The target, a subunit of a eukaryotic V-type proton ATPase, posed a problem of mixed chemistry. Its site combined helices and loops, with charged side chains and exposed backbone lying among tyrosine rings, so a binder had to satisfy polar groups while covering nonpolar surface.

Target sequence: MNVEIIRNTLYRSYLEDFYKFCKRLGGKTAEVMSEILAFEADRRAIIITINSFDTELSKDDRAKLYPRCGKLYPEGLVGLSKADDYDQVKQVCEYYSDYRALFEGSGLQPGEKALEDKFLEYEVKLNVLSFLHQFHFGVFYAFIKLKEQEMRNIIWIAECISQRHRAKIDNYIPIL

Starting nanobody sequence: EVQLVESGGGLVQAGGSLRLSCVASGIIIKNYKMAWYRQPPGNERDWVATIEGDKTMYADSVKGRFTVSRDNAKNTLYLQMNSLEPEDTATYYCWDHKDDIWGQGTLVTVSS

Structure prediction before any mutation:
Amino acid sequence: MNVEIIRNTLYRSYLEDFYKFCKRLGGKTAEVMSEILAFEADRRAIIITINSFDTELSKDDRAKLYPRCGKLYPEGLVGLSKADDYDQVKQVCEYYSDYRALFEGSGLQPGEKALEDKFLEYEVKLNVLSFLHQFHFGVFYAFIKLKEQEMRNIIWIAECISQRHRAKIDNYIPIL
Amino acid sequence: EVQLVESGGGLVQAGGSLRLSCVASGIIIKNYKMAWYRQPPGNERDWVATIEGDKTMYADSVKGRFTVSRDNAKNTLYLQMNSLEPEDTATYYCWDHKDDIWGQGTLVTVSS
Repeated sequence: MNVEIIRNTLYRSYLEDFYKFCKRLGGKTAEVMSEILAFEADRRAIIITINSFDTELSKDDRAKLYPRCGKLYPEGLVGLSKADDYDQVKQVCEYYSDYRALFEGSGLQPGEKALEDKFLEYEVKLNVLSFLHQFHFGVFYAFIKLKEQEMRNIIWIAECISQRHRAKIDNYIPIL
Repeated sequence: EVQLVESGGGLVQAGGSLRLSCVASGIIIKNYKMAWYRQPPGNERDWVATIEGDKTMYADSVKGRFTVSRDNAKNTLYLQMNSLEPEDTATYYCWDHKDDIWGQGTLVTVSS
């Protein structure tokens, strides 16, 4: 068993347990956190599937790595487990209105955002929206996630300066 | 409190039909993603069908033979199973996605 399989299995367990814990808390915390964590679960499943296409990972073993607490569970995850290429992943996600727009464009054409950037933007929106509600613990998780994106933005800007690619500096993901 | 109660299971000959029911209380199933699963003897639960709003989806093994539906007035989820095969022998469960609540299951046995 390689390190990547172990890492993915631990992360799946973390997400599923954390999702269940937040649901047990109930109230606004459960409402806010279930939306945030469901997207993280589905993003994880989509990325695992896309990254598996050029690997030795079987479709059955791929499916075992999927977190089962998102909107894709169970039928969308069955579709992902059978997918052979990016277009088939896109077809699965087209049935989910929240996810359809994330797959518009390939990221290979000038001016198109990569799929990963679209995921990060969507995640930022969910975490920012958590601050529209009062009296819930989800704001603490959302704050941490937004600080993580701020760090990614800072690293990106530093890389652009280091490589003298000033035209790309504005490709960071705004958090405000 | 959410409760799901399955019924309609039984013994049927291959090629026959059964209709399973899942009566829900504590939720309005019209607004919920609901699913059917089955657990063959000695195996793990397998997804069978999902209904959410007007959208239905089916596992490949049952597509064309099984139909999931609901009666909103009775708050009841249905699984119409046609052209049954011995491989369809399992305990069938209904499932509420939002609350992660399962029914107690109803046994379907398909004899050859």

All structures were modeled, and every effect on binding described here is a prediction. Numbering runs sequentially along each chain and follows no antibody scheme. Each trial was compared with the parent sequence, the best design up to that point.

## Trial 1: K33R and H97F

The binder's K33, in CDR1, formed a salt bridge with target E75 and hydrogen bonds to the backbone of K71 and Y73. H97, in CDR3, bonded to the backbone of target G70 and Y73 and lay against Y73. With K33R and H97F, the design ranked far worse and could not be placed reliably on the target. Phenylalanine cannot make histidine's hydrogen bonds, but either mutation could have been responsible.

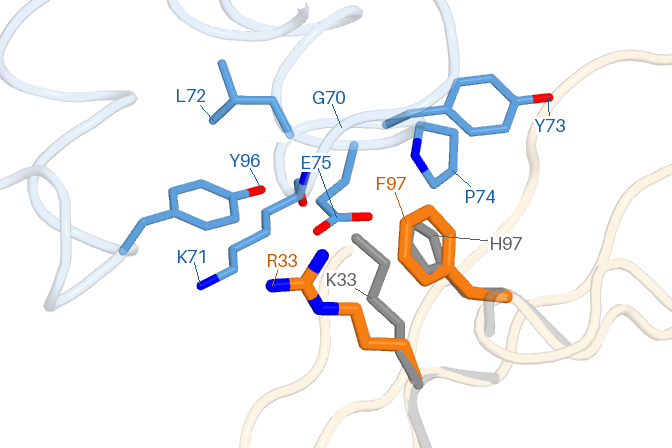
K33R and H97F overlaid on the parent's pose near target G70 to E75, with old side chains gray, new ones orange and target residues blue. These views use one predicted model apiece and draw its polar contacts as dashes; the text goes by what most predictions agree on, which may be fewer bonds.

## Trial 2: K55F and H97R

K55F replaced a CDR2 lysine that bonded to the backbone of target Y95, while H97R replaced the histidine beside G70 and Y73. The pair ranked better and became the parent sequence. F55 rested against target E75 and Y95, and R97 bonded to the backbone of C69 and G70, although binder W95 lost contact with target P74. Added aromatic packing or arginine's longer reach could have explained the gain.

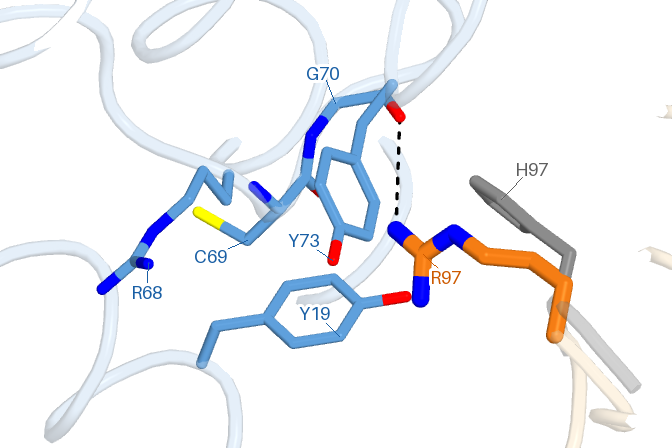
H97R beside target C69, G70 and Y73.

## Trial 3: T50K and R97M

T50, in CDR2, touched and hydrogen-bonded to target E75, and R97 held the C69 and G70 backbone. T50K with R97M was predicted to bind far worse, and no dependable binding arrangement emerged. Lysine may have been too long for threonine's place, while methionine offered no side-chain hydrogen-bond donor.

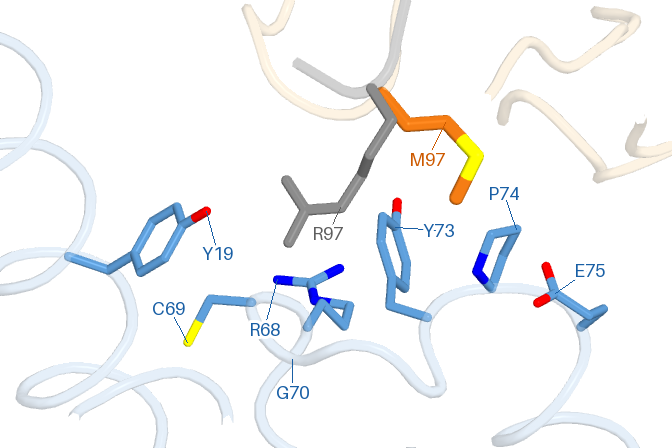
R97M overlaid on the parent's pose near target C69, G70 and Y73.

## Trial 4: F55L and D100G

F55L removed the ring lying against target E75 and Y95, and D100G changed a CDR3 residue with no lasting target contact. This variant ranked worse. Neither new residue engaged the target consistently. Lost packing at 55 was a plausible cause, though glycine could also have loosened CDR3.

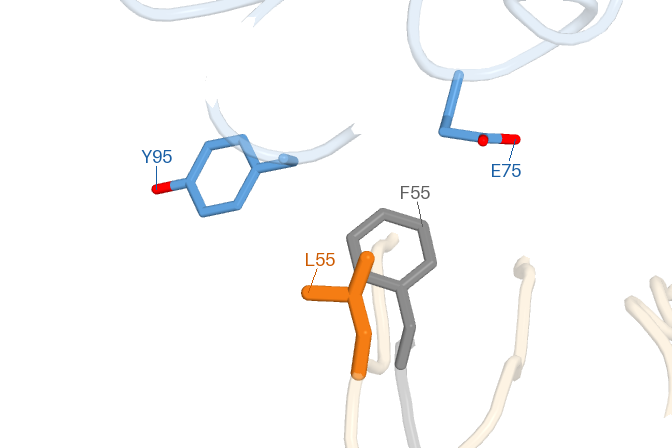
F55L near target E75 and Y95.

## Trial 5: M57W

The CDR2 residue M57 touched only target E75. On its own, M57W was predicted to bind better, and it was carried forward. The tryptophan covered both E75 and Y95, suggesting that a broad ring suited this surface. Binder K33 now also pressed against E75, and binder E52 bonded to Y95 while approaching the like charge of E75. These changes came with the loss of F55's contact with E75 and of a bond from the binder's K98 backbone to target K23.

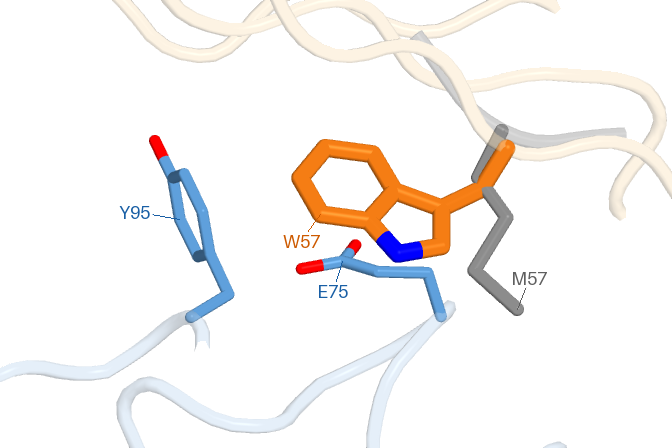
M57W beside target E75 and Y95.

## Trial 6: T50L and F55L

T50L removed the hydroxyl bonded to target E75, and F55L removed the ring against Y95. The ranking was far worse, with the nanobody's position left uncertain. Since F55L had appeared in a milder setback in trial 4, suspicion fell on the bulkier, nonpolar leucine at 50, although the backgrounds differed.

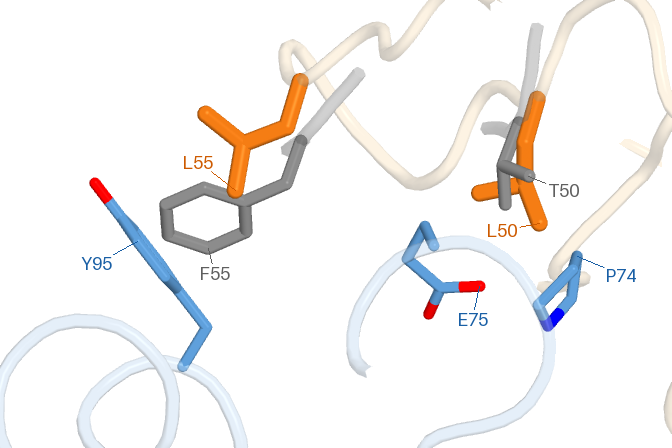
T50L and F55L near target P74, E75 and Y95.

## Trial 7: K33Y

K33Y replaced the lysine that linked target E75 to the backbone of K71 and Y73. This single mutation ranked far worse and yielded no trustworthy complex. A rigid, neutral tyrosine presumably could not stand in for an amine that paired with a carboxylate and reached two backbone groups.

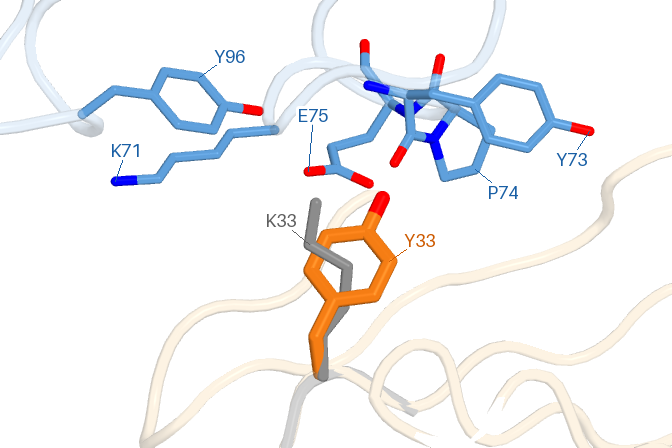
K33Y overlaid on the parent's pose near target K71, Y73 and E75.

## Trial 8: W57Q and R97K

W57 covered target E75 and Y95, while R97 bonded to the C69 and G70 backbone. Combining W57Q with R97K gave worse predicted binding. Q57 touched only E75, K97 bonded to the G70 and Y73 backbone, and binder K33 lost its bond to Y73 and its packing against E75. Because lysine still supplied backbone bonds at 97, the missing tryptophan seemed the likelier cause.

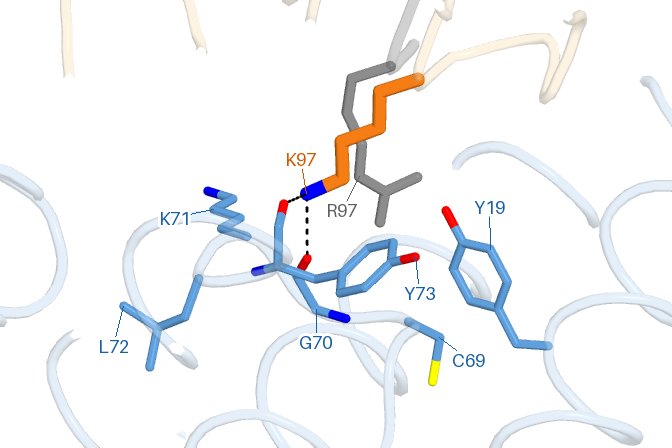
R97K beside target C69, G70 and Y73.

## Trial 9: E52P and F55M

In CDR2, E52 touched and bonded to target Y95 while sitting near E75, and F55 also leaned on Y95. The variant carrying E52P and F55M ranked far worse, and its docking was unreliable. Proline removed a possible charge repulsion but may have distorted the loop, an effect that could not be separated from losing the ring at 55.

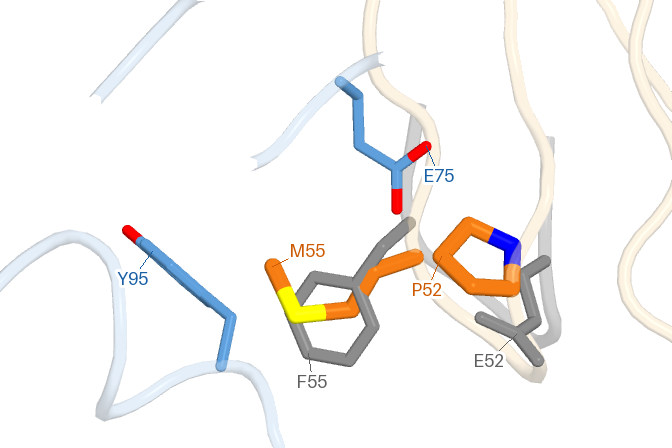
E52P and F55M near target E75 and Y95.

## Trial 10: Y32R and F55I

Y32R changed a CDR1 residue without a persistent target contact, and F55I changed the side chain against target Y95. Together they ranked better, giving a new parent sequence. R32 made no lasting contact either, and I55 stayed against Y95. Binder W57 extended to target Y96 and the K98 backbone regained its bond to target K23, while E52 lost its bond to Y95. Isoleucine may have let the tryptophan settle more fully, but an indirect contribution from R32 remained possible.

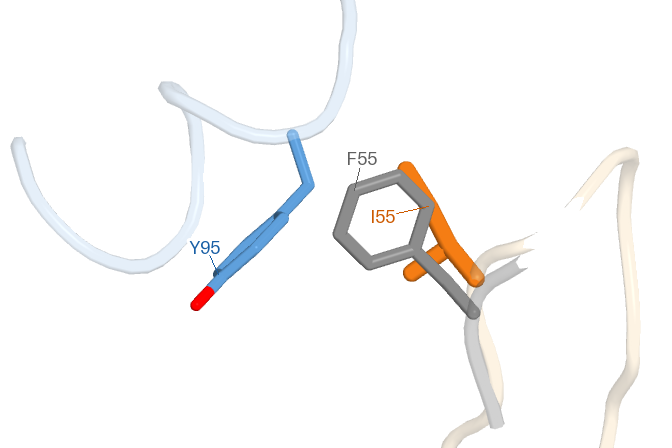
F55I beside target Y95.

## Trial 11: T50V and I55V

T50V exchanged the hydroxyl bonded to target E75 for a methyl group, and I55V shortened the side chain touching Y95. The design was predicted to bind worse. V50 fitted against P74 and E75 without the hydrogen bond, V55 fell out of steady contact, and binder W57 lost target Y96. Packing by binder K33 on E75 and W95 on P74 also disappeared. Both mutations removed an interaction, so both may have contributed.

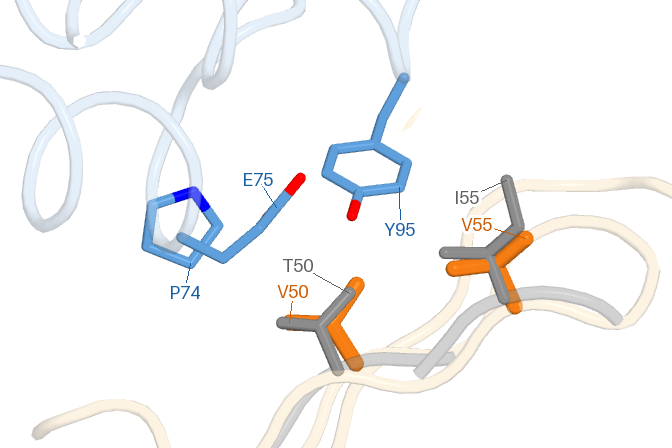
T50V and I55V near target P74, E75 and Y95.

## Trial 12: K33R

K33R, this time alone, kept a positive charge where lysine met target E75 and the K71 and Y73 backbone. It ranked far worse. Arginine retained the salt bridge and the K71 bond but missed Y73. Binder W57, W95 and R97 lost their contacts with target Y96, P74 and C69, respectively. The larger charged group apparently displaced the surrounding interface, suggesting that shape mattered as well as charge.

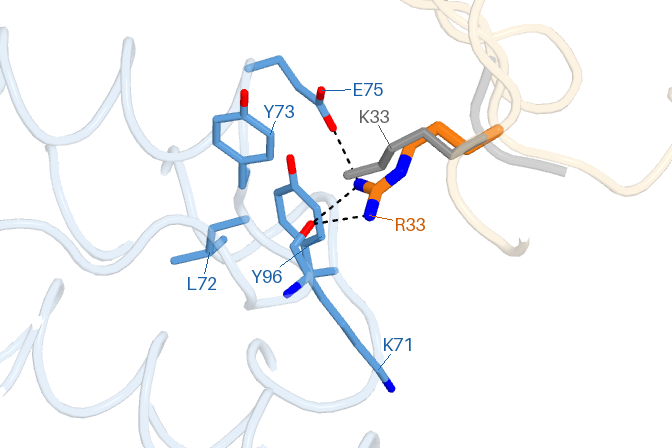
K33R beside target K71, Y73 and E75.

## Trial 13: R97T

R97 bonded to the backbone of target C69 and G70 and by now also lay against Y73. Predicted binding was far worse with R97T. Threonine made no sustained contact, and binder W57 lost target Y96. Although polar, threonine was probably too short to reach the loop.

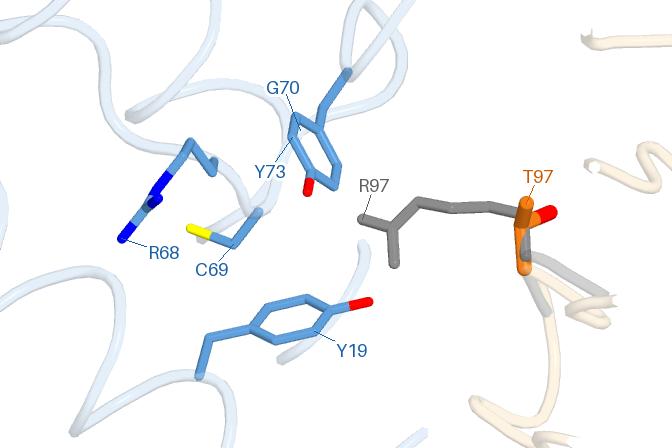
R97T near target C69, G70 and Y73.

## Trial 14: I55R and W57M

I55 touched target Y95, and W57 spanned E75, Y95 and Y96. I55R with W57M ranked worse. R55 formed a salt bridge with E75, touched both tyrosines and bonded to Y96, but M57 reached only E75, and binder K33 no longer packed against it. Arginine's new interactions apparently did not make up for the tryptophan, consistent with trial 5.

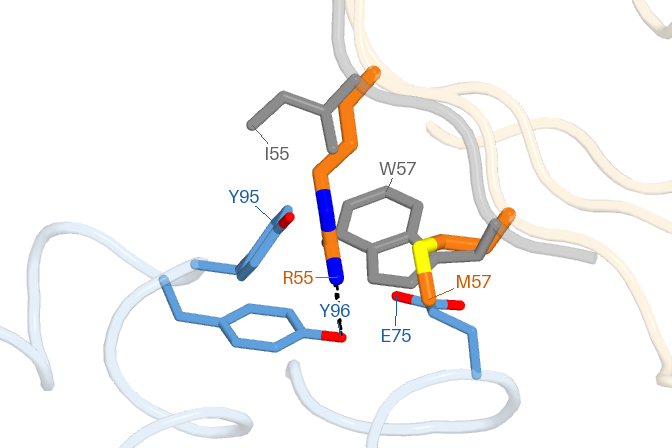
I55R and W57M beside target E75, Y95 and Y96.

## Trial 15: T50S and R97V

T50S trimmed the residue bonded to target E75, and R97V replaced the arginine at C69, G70 and Y73. The result was a worse ranking. Serine preserved both the bond and the packing with E75, whereas valine only grazed Y73, pointing to position 97 as the likely cost. The contacts did not explain why this loss was milder than with R97T.

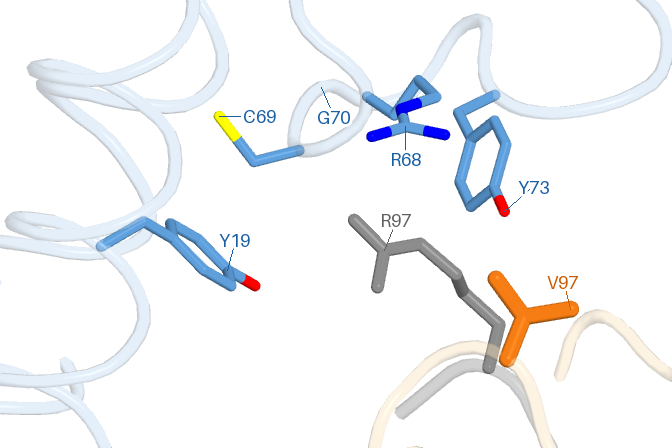
R97V near target C69, G70 and Y73.

## Trial 16: R97H

R97H restored the starting histidine in place of the arginine contacting target C69, G70 and Y73. It ranked about the same, and the parent sequence was retained. H97 bonded to the G70 and Y73 backbone, and binder D99 gained a salt bridge with target K23. Either residue seemed able to hold this loop, which hinted that the gain in trial 2 owed more to K55F.

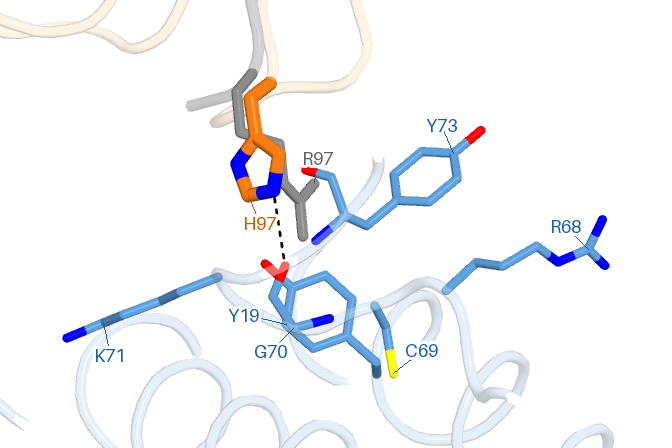
R97H beside target C69, G70 and Y73.

## Trial 17: K33E and R97T

K33E reversed the charge facing target E75, and R97T shortened the side chain bonded to C69 and G70. This combination was predicted to bind far worse, with no credible placement on the target. Glutamate would be expected to repel E75, but R97T had already caused a large loss alone.

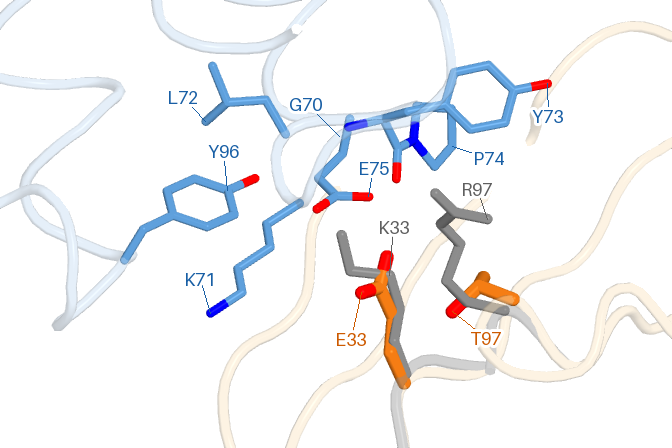
K33E and R97T overlaid on the parent's pose near target G70 to E75.

## What the target favored

The best design came from trial 10 and carried Y32R, K55I, M57W and H97R relative to the start. It ranked far better than the starting nanobody, and its interface was modeled with confidence.

Final sequence: EVQLVESGGGLVQAGGSLRLSCVASGIIIKNRKMAWYRQPPGNERDWVATIEGDITWYADSVKGRFTVSRDNAKNTLYLQMNSLEPEDTATYYCWDRKDDIWGQGTLVTVSS

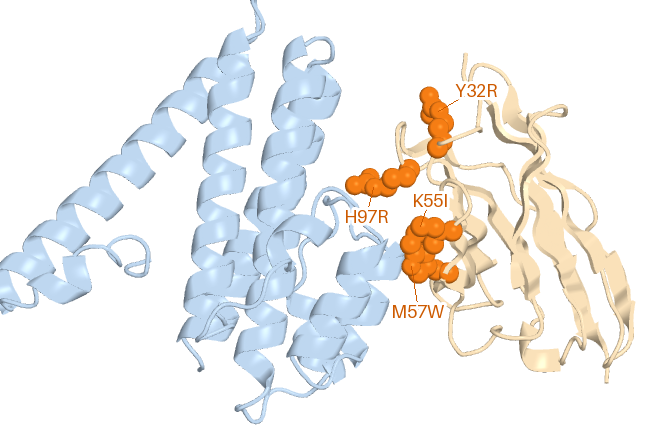
The final complex, with the target pale blue, the binder pale orange and side chains that differ from the start shown as orange spheres.

The predictions favored a polar core around target E75 and the preceding loop. Binder position 33 called for lysine, which reached both the carboxylate and the backbone. Position 50 appeared to suit a small hydroxyl side chain such as threonine. Position 97 favored a hydrogen-bond donor long enough to reach target G70, with arginine and histidine ranking alike.

Beside that core, the predictions favored tryptophan at binder 57 across target E75, Y95 and Y96, with isoleucine or phenylalanine at 55 against Y95. Binder W47 and W95 covered target P74, binder D60 paired with target K82, and the K98 backbone bonded to target K23, though none of these binder residues was varied. The role of R32 remained unresolved.

The clearest mutations to avoid were arginine or tyrosine at 33 and threonine at 97, each predicted to weaken binding greatly on its own. Paired mutations also argued, less directly, against bulky residues at 50, proline at 52, nonpolar residues at 97 and giving up the tryptophan at 57.